Target, a gamma-glutamylcyclotransferase family protein from Methylophaga: MNNKYLFVYGTLMHNSEHPMHQVLQAHSEFVCHGRIRAQLYQIHDYPGAVLSNMADDEVHGEVYRLATPSVLAQLDDFEECSAAFPEPREYRRQTVEVTVSGGKSISAWAYIYNHPVDPNKRIVNGRFQLKSWQ

Starting binder, a nanobody (VHH): QVQLVESGGGLVQAGGSLRLSCVVSGSIPSRYVMGWYRQAPGKQRELVAAILSTGTQFYVDSVKGRFTISKDNAKKTVYLQMNSLKPEDTADYFCNLVPRYTTEGSVWGQGTQVTVSS

Predicted starting complex, target first:
């Protein structure tokens, strides 16, 4: 395996409380928060990030260092992007550059959304979470 | 509407084995994660093993090689085979069903006690 970092921005983040975050946590160590140059969209009740060339577009998330590289194959099944699933797969796992504190970057895997998106479902602040009114 | 019922817990000597069962009643979503969790006295509930609707399995390091999660779709049952049990495996064991993408609609069983004596 050439890349041991994973960037997550949705269901796999700690604040989702989904059991698959606990799976990730059991096989990795949290490194830092970061962002990628992308647009974030609501897909039903989960998010999808689409890479962007626009400098102001960002998606915020978490970087994990994988201790058990084989977990990626299992996470691919969870994201329904493994070879067992038909094309076009909903997500594609690919390498992205994650900007972290101090202007540095980390090369990490990410699950990038691979179906058409609805422009009206854009999450403009690039952060997946339910907003509360005050 | 969906209910989970665990069984198979009990008292066993260290080195022994138990098989837990979790029977699902009601409608199961087509895409889900089912898991076994455990909670020892004074500790937080923790994931032990999980299985996707596709059959893909996950384990935490402390049970890897000793525990096996499996399912029987015809019986709507998920199993946890626990071998080489240790006193630190003593806990209440809970079955959980969660839709793949969200914790909305998650269901818990009532639990089954496992006690491993030294």
């Amino acid at each position: 395996m050439n890349n041991k970092y994973l960037f997550v921005y949705g269901t796999l983040m700690h604040n989702s409380e989904h059991p698959m975050h606990q799976v990730l946590q059991a096989h990795s160590e949290f490194v830092c928060h970061g962002r990628i140059r992308a647009q974030l969209y609501q897909i039903h009740d989960y998010p999808g990030a689409v890479l962007s060339n626009m400098a102001d577009d960002e998606v915020h998330g978490e970087v994990y260092r994988l201790a058990t590289p084989s977990v990626l194959a299992q996470l691919d099944d969870f994201e329904e992007c493994s070879a067992a699933f038909p094309e076009p797969r909903e997500y594609r796992r690919q390498t992205v550059e994650v900007t972290v504190s101090g202007g540095k970057s980390i090369s990490a895997w990410a699950y990038i959304y691979n179906h058409p998106v609805d422009p009206n479902k854009r999450i403009v602040n690039g952060r997946f979470q339910l907003k509360s009114w005050q | 509407q969906v209910q989970l019922v665990e069984s198979g817990g009990g008292l066993v000597q260290a080195g022994g084995s138990l098989r837990l069962s979790c029977v699902v009643s009601g409608s199961i979503p087509s895409r889900y994660v089912m898991g076994w969790y455990r909670q020892a006295p004074g500790k937080q509930r923790e994931l032990v093993a999980a299985i996707l609707s596709t059959g893909t399995q996950f384990y935490v390091d402390s049970v890897k090689g000793r525990f096996t999660i499996s399912k029987d779709n015809a019986k709507k049952t998920v199993y946890l085979q626990m071998n080489s049990l240790k006193p630190e495996d003593t806990a209440d064991y809970f079955c959980n069903l969660v839709p793949r993408y969200t914790t909305e609609g998650s269901v818990w069983g009532q639990g089954t006690q496992v006690t491993v004596s030294s």

The site combines a hydrophobic patch on the target's helices (Pro19, Met20, Val23, Phe78) with acidic residues (Asp77, Glu79, Glu80) and the rings of His18 and Tyr46. The binder covers the patch with Val33 of CDR1, framework Leu47, and Leu52 and Phe58 of CDR2, while CDR3 reaches target His18, Tyr46 and Glu80. Numbering is sequential along each chain and follows no antibody scheme. All structures and effects on binding are a model's computed guesses, presumably reasonable but not measured.

## Mutant 1

In p.Pro99Gly + p.Tyr101Asp, CDR3 gives up a proline with a backbone hydrogen bond to target His18 and a tyrosine resting on target Tyr46. The pair is predicted to weaken binding, so the starting design remains the incumbent. Gly99 makes no lasting contact, Asp101 only grazes the target, and binder Arg100 loses its backbone bond to target His18. A looser loop or an acid near target Asp45 could be responsible.

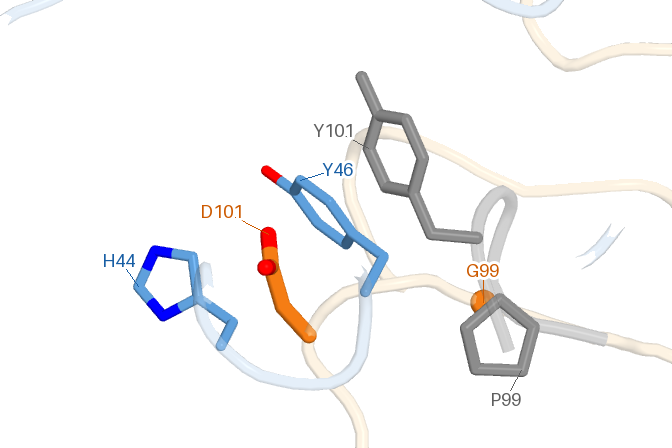
p.Pro99Gly + p.Tyr101Asp near target His44 and Tyr46, with the old binder laid onto the new pose; old side chains are gray, new ones orange and target residues blue. These views use one predicted model apiece and draw its polar contacts as dashes; some don't hold up in repeat predictions, and the text doesn't count them.

## Mutant 2

p.Arg31Ile + p.Arg100Leu + p.Tyr101His replaces the CDR1 and CDR3 arginines that form salt bridges with target Glu80, and the tyrosine on target Tyr46. Owing to these mutations, the modelled complex weakens greatly. No reliable pose emerges, plausibly because this acidic surface has lost its positive partners.

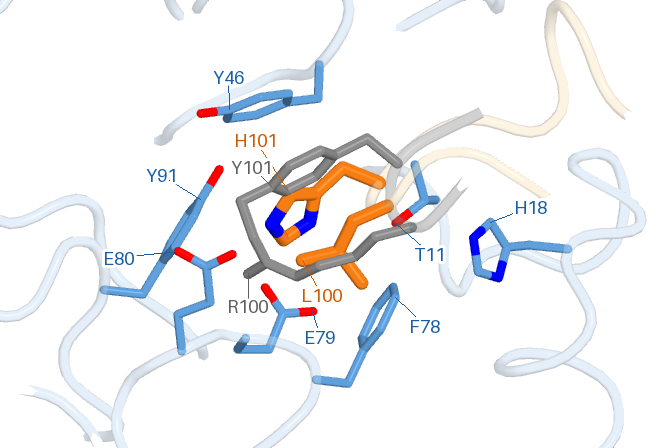
p.Arg100Leu + p.Tyr101His with target Tyr46, Phe78 and Glu80.

## Mutant 3

p.Arg31Leu + p.Tyr59Leu + p.Arg100Lys changes the same arginines and a CDR2 tyrosine whose backbone bonds to target His27. The prediction is a poorer binder than the incumbent. Leu31 and Leu59 contribute little contact. Lys100 keeps the bridge to target Glu80 but lacks the hydrogen bonds to His18 and Glu79, suggesting that charge alone may not replace arginine.

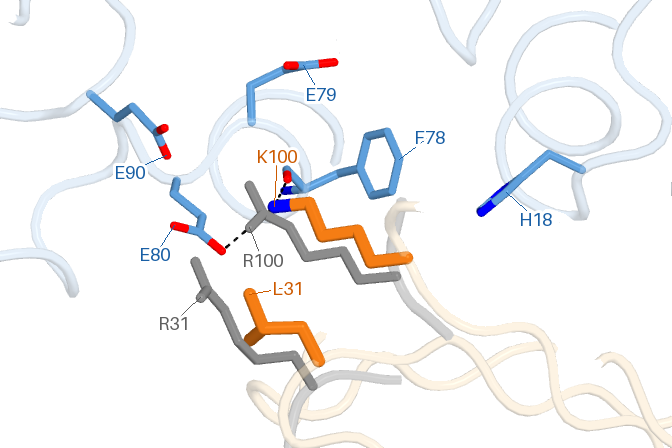
p.Arg31Leu + p.Arg100Lys with target Phe78, Glu79 and Glu80.

## Mutant 4

p.Val33Leu + p.Arg100Trp enlarges a valine lying against target Pro19, Met20 and Phe78, and replaces the CDR3 arginine paired with target Glu80. With these mutations, the binder is expected to bind worse. Its placement is uncertain, so crowding and lost charge are only possible explanations.

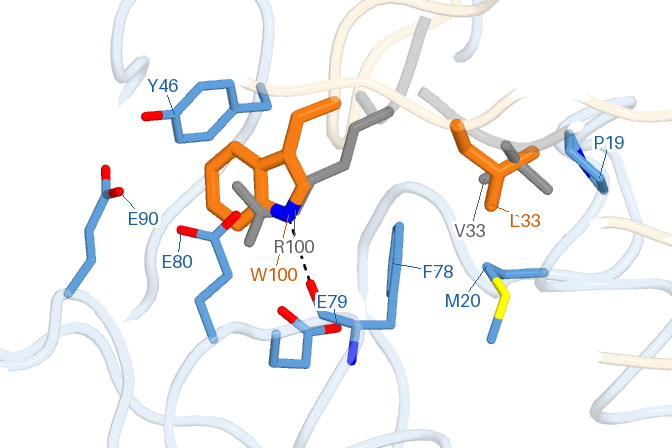
p.Val33Leu + p.Arg100Trp with target Pro19, Met20 and Glu80.

## Mutant 5

p.Pro99His alters only the proline whose backbone bonds to target His18. It leaves predicted binding about unchanged and is not carried forward. His99 keeps that bond, which presumably depends little on the side chain.

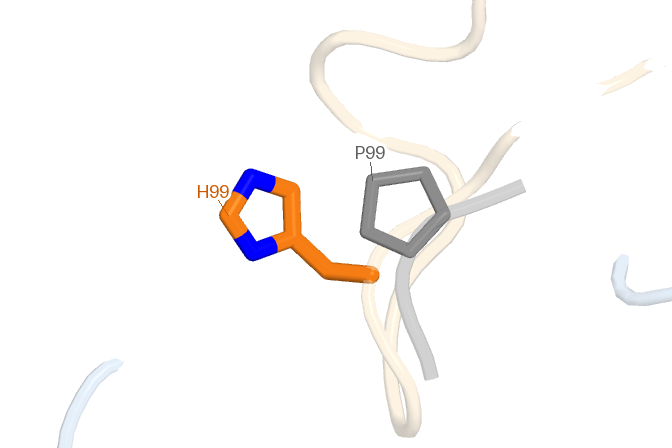
p.Pro99His, with no target residue close enough to draw.

## Mutant 6

p.Val98Leu + p.Tyr101Val changes a CDR3 valine touching target His18 and Pro19, and the tyrosine on target Tyr46. Owing to this pair, the computed complex weakens sharply. There is no dependable pose to explain why. Leucine may be too large, or valine too short to replace the ring.

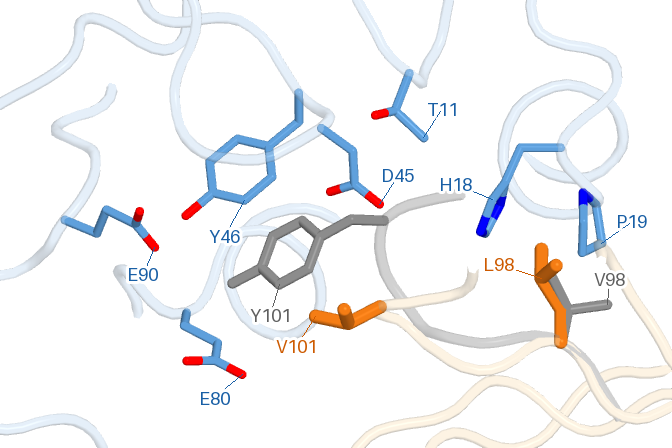
p.Val98Leu + p.Tyr101Val laid onto the earlier design's pose, with target His18, Pro19 and Tyr46.

## Mutant 7

p.Thr54Ile + p.Glu104Ile replaces a CDR2 threonine that grazes target Phe85 and a CDR3 glutamate with no stable contact. The result is predicted to be a better binder and becomes the incumbent. Ile54 packs against target Asp77 and Phe85, while Ile104 only brushes target Lys131. The added nonpolar contact is a likely reason, though removing an acid near an acidic site could also help.

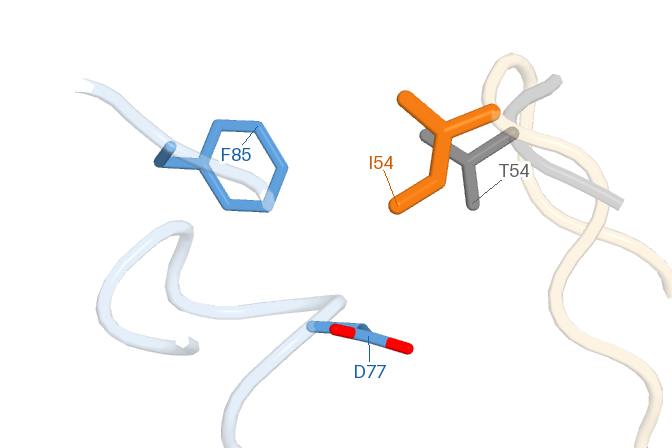
p.Thr54Ile with target Asp77 and Phe85.

## Mutant 8

p.Gln57Pro + p.Val98Ala + p.Tyr101His changes a CDR2 glutamine whose backbone bonds to target Gln74, the valine on target His18 and Pro19, and the tyrosine now touching target Asp45 and Tyr46. The binder ends up binding better in the model, and all three mutations carry forward.

Pro57 keeps the backbone bond and Ala98 still meets target Pro19. His101 hydrogen-bonds to target Thr11 through backbone and side chain, and lies against Tyr46 and Phe78. Its smaller, polar ring may suit this pocket, but proline's stiffness or the room left by alanine could matter too.

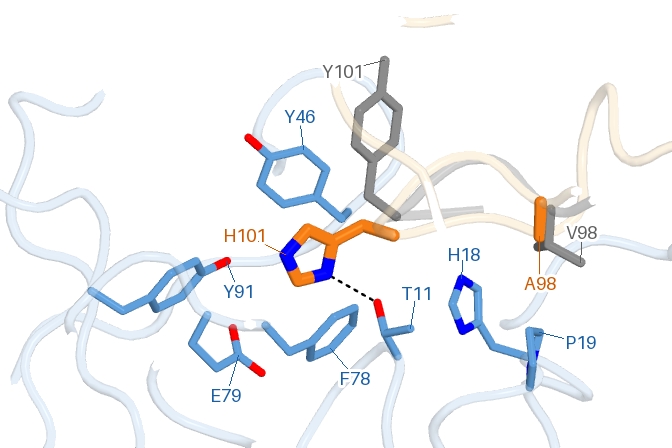
p.Val98Ala + p.Tyr101His with target Thr11, Pro19, Tyr46 and Phe78.

## Mutant 9

p.Arg100Val + p.His101Val removes the arginine now bridging target Glu80 and Glu90, and the histidine bonded to target Thr11. This greatly weakens predicted binding. The binder cannot be placed reliably, probably because short nonpolar side chains can reproduce neither polar interaction.

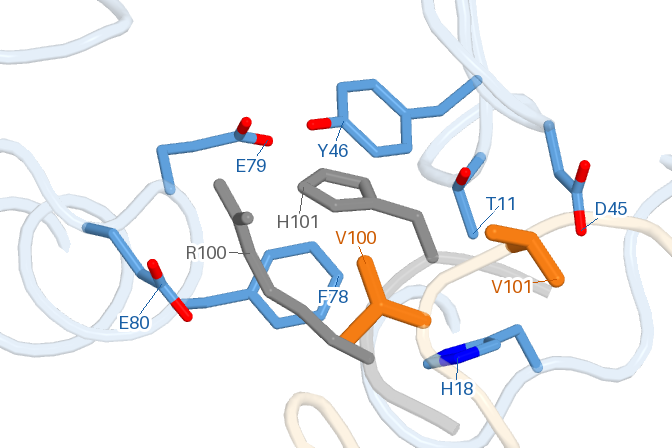
p.Arg100Val + p.His101Val with target Thr11, Phe78 and Glu80.

## Mutant 10

p.Thr56Arg + p.Tyr59Asp + p.His101Met alters residues that hydrogen-bond to target Asp77, His27 and Thr11, respectively. Owing to these mutations, the modelled complex weakens. Asp59 and Met101 keep their backbone bonds, but the side-chain bonds to target Asp77 and Thr11 disappear, as does binder Pro57's bond to target Gln74. Arg56 touches target Asp77 without forming a salt bridge, so geometry may matter more than charge there.

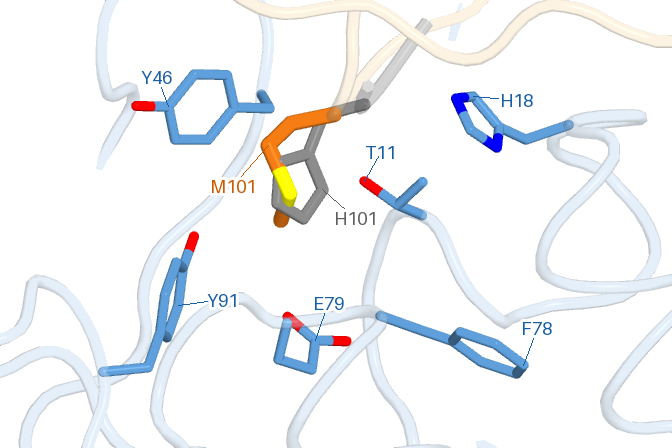
p.His101Met with target Thr11, Tyr46 and Tyr91.

## Mutant 11

p.Pro99Lys puts a positive charge at the position whose backbone bonds to target His18. The mutant is predicted to be on par with the incumbent, which stays. Lys99 keeps the bond and adds nothing, again suggesting a mainly backbone role.

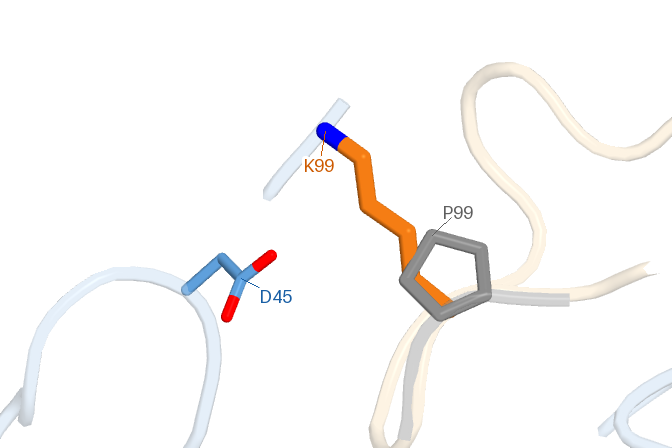
p.Pro99Lys with target Asp45.

## Mutant 12

p.His101Lys replaces the histidine that bonds to target Thr11 and rests on Tyr46 and Phe78. With this mutation, the binder is computed to bind better and becomes the incumbent. Lys101 keeps the backbone bond and the packing, and adds contact with target Tyr91 and a salt bridge to Glu79. Its long carbon chain seems to suit the aromatic walls while delivering a charge to the acid, outweighing the lost side-chain bond.

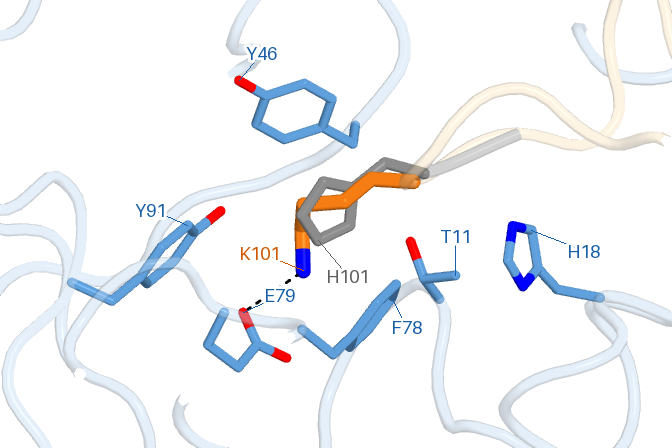
p.His101Lys with target Thr11, Tyr46, Glu79 and Tyr91.

## Mutant 13

p.Thr56Leu changes the CDR2 threonine that touches target Gln74 and hydrogen-bonds to Asp77. This mutation alone greatly weakens predicted binding. Leu56 still touches target Asp77 but has no hydroxyl to offer it. Binder Ile54 loses contact with the same acid, and binder Pro57 its bond to target Gln74, so the small polar threonine probably seats this whole stretch.

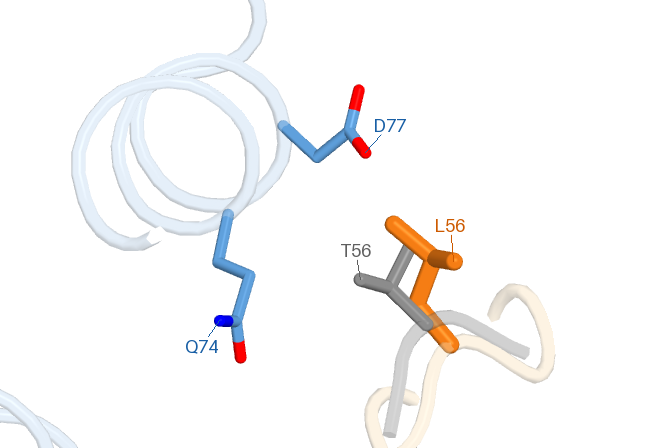
p.Thr56Leu with target Gln74 and Asp77.

## Mutant 14

p.Phe58Leu + p.Arg100Gly removes the ring covering target Met20, Val23 and Gln74, and the arginine engaging target His18, Phe78, Glu79, Glu80 and Glu90. Owing to the pair, the modelled complex weakens severely. Leu58 keeps the ring's neighbours, whereas Gly100 hardly reaches the target and binder Pro99 loses its bond to target His18. The missing arginine is the likelier cause.

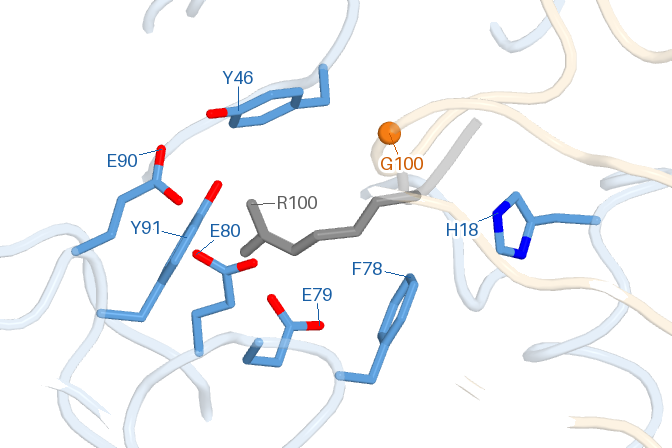
p.Arg100Gly with target His18, Phe78, Glu80 and Glu90.

## Mutant 15

p.Phe58Leu + p.Arg100Leu + p.Thr103Asn changes the same ring and arginine, plus a CDR3 threonine touching target His18. The expected result is a poorer binder than the incumbent. Leu100 retains the backbone bond to target His18 and packing on Phe78 and Glu80, but no salt bridges. Asn103 bonds to the backbone of target Glu17 and touches Trp133. Either residue could explain why the loss is milder than in mutant 14.

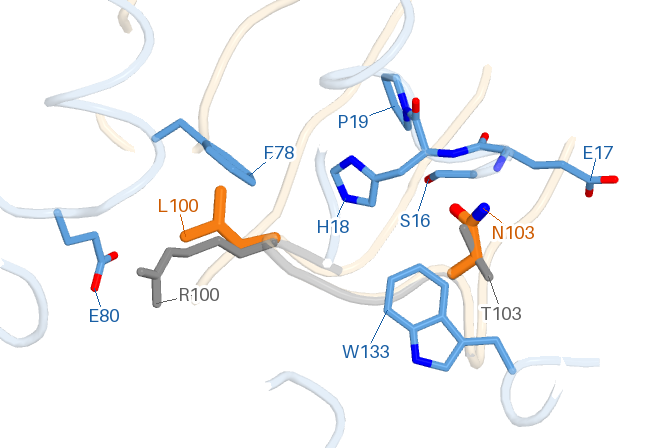
p.Arg100Leu + p.Thr103Asn with target Glu17, His18, Glu80 and Trp133.

## Mutant 16

p.Pro57His + p.Lys101Gln replaces the proline whose backbone bonds to target Gln74 and the lysine paired with target Glu79. The binder ends up binding worse in the prediction. Both positions keep their backbone bonds, but Gln101 offers that acid a neutral hydrogen bond in place of a salt bridge. Lost charge is a plausible cause, although lost proline rigidity may contribute.

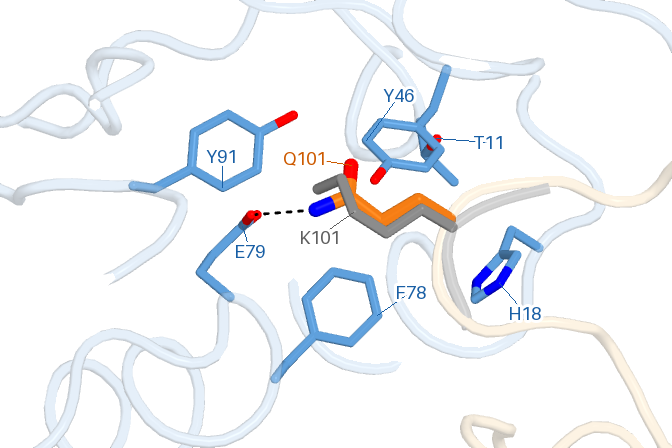
p.Lys101Gln with target Thr11, Tyr46 and Glu79.

## Mutant 17

p.Phe58Pro changes only the ring over target Met20, Val23 and Gln74. It weakens computed binding. Pro58 touches the same residues, but binder Leu47 loses contact with target Val23, and binder Ile54 with target Asp77. Proline may cover the patch less fully or distort CDR2.

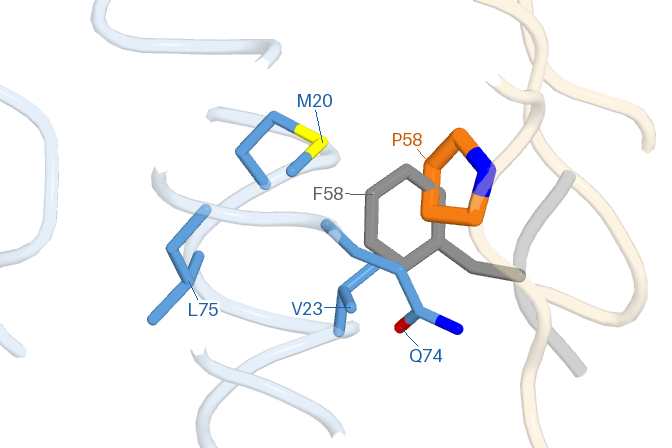
p.Phe58Pro with target Met20, Val23 and Gln74.

## Mutant 18

p.Ser30Glu + p.Lys101His + p.Ile104Val alters a CDR1 serine with no lasting contact, the lysine bridging target Glu79, and an isoleucine now resting on target Asp45 and Trp133. Owing to these mutations, the complex is predicted to weaken. Glu30 finds no partner, His101 lacks the salt bridge, and Val104 only skims target Lys131 and Gln134. Reverting the lysine probably accounts for some of the loss, given mutant 12.

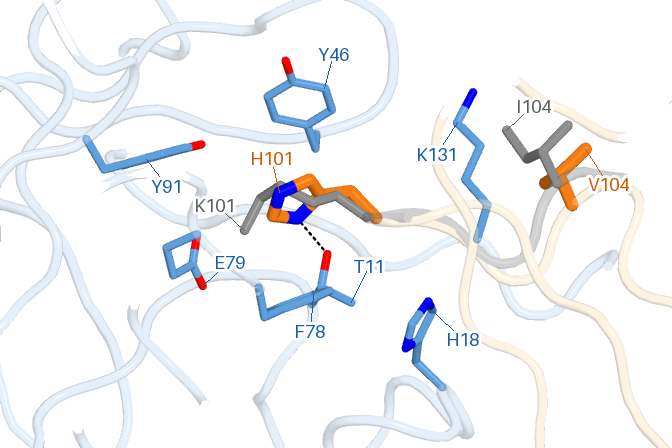
p.Lys101His + p.Ile104Val with target Thr11, Glu79 and Lys131.

## The resulting design

The best design is mutant 12, which carries p.Thr54Ile + p.Gln57Pro + p.Val98Ala + p.Tyr101Lys + p.Glu104Ile relative to the start. It is predicted to bind far better than the starting binder, with a confidently modelled interface.

Its sequence: QVQLVESGGGLVQAGGSLRLSCVVSGSIPSRYVMGWYRQAPGKQRELVAAILSIGTPFYVDSVKGRFTISKDNAKKTVYLQMNSLKPEDTADYFCNLAPRKTTIGSVWGQGTQVTVSS

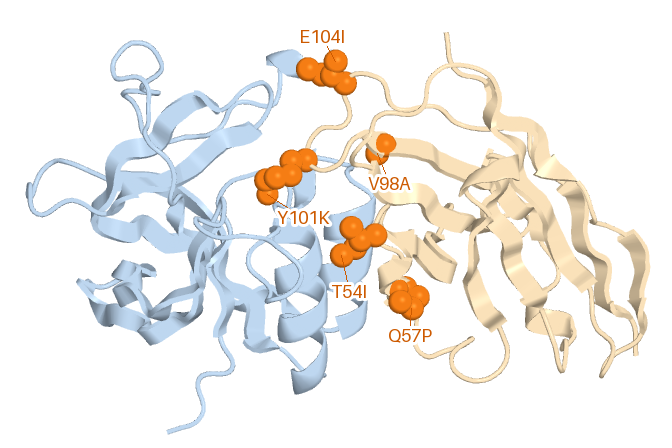
The whole final complex, with the target pale blue, the binder pale orange and side chains that differ from the start as orange spheres.

## What the target wants

The predictions favor long, positive binder side chains facing the target's glutamates: Arg31 and Arg100 for target Glu80 and Glu90, and Lys101 for target Glu79 and the aromatic rings around it. The evidence for Lys101 is direct. Every mutant lacking Arg100 or Arg31 fares worse, though each carries other mutations too.

In CDR2, the predictions favor the small hydroxyl side chain of Thr56 against target Asp77, and the ring of Phe58 over target Met20 and Val23. Nonpolar Ile54 and Ile104, rigid Pro57 and small Ala98 are worth keeping in the binder, although their individual contributions are unresolved. Binder position 99 holds target His18 through its backbone and tolerates histidine or lysine.

The clearest things to avoid in the binder are leucine at 56 and proline at 58. Combined mutants also argue against replacing either arginine, enlarging 33 or 98, and putting aspartate or valine at 101.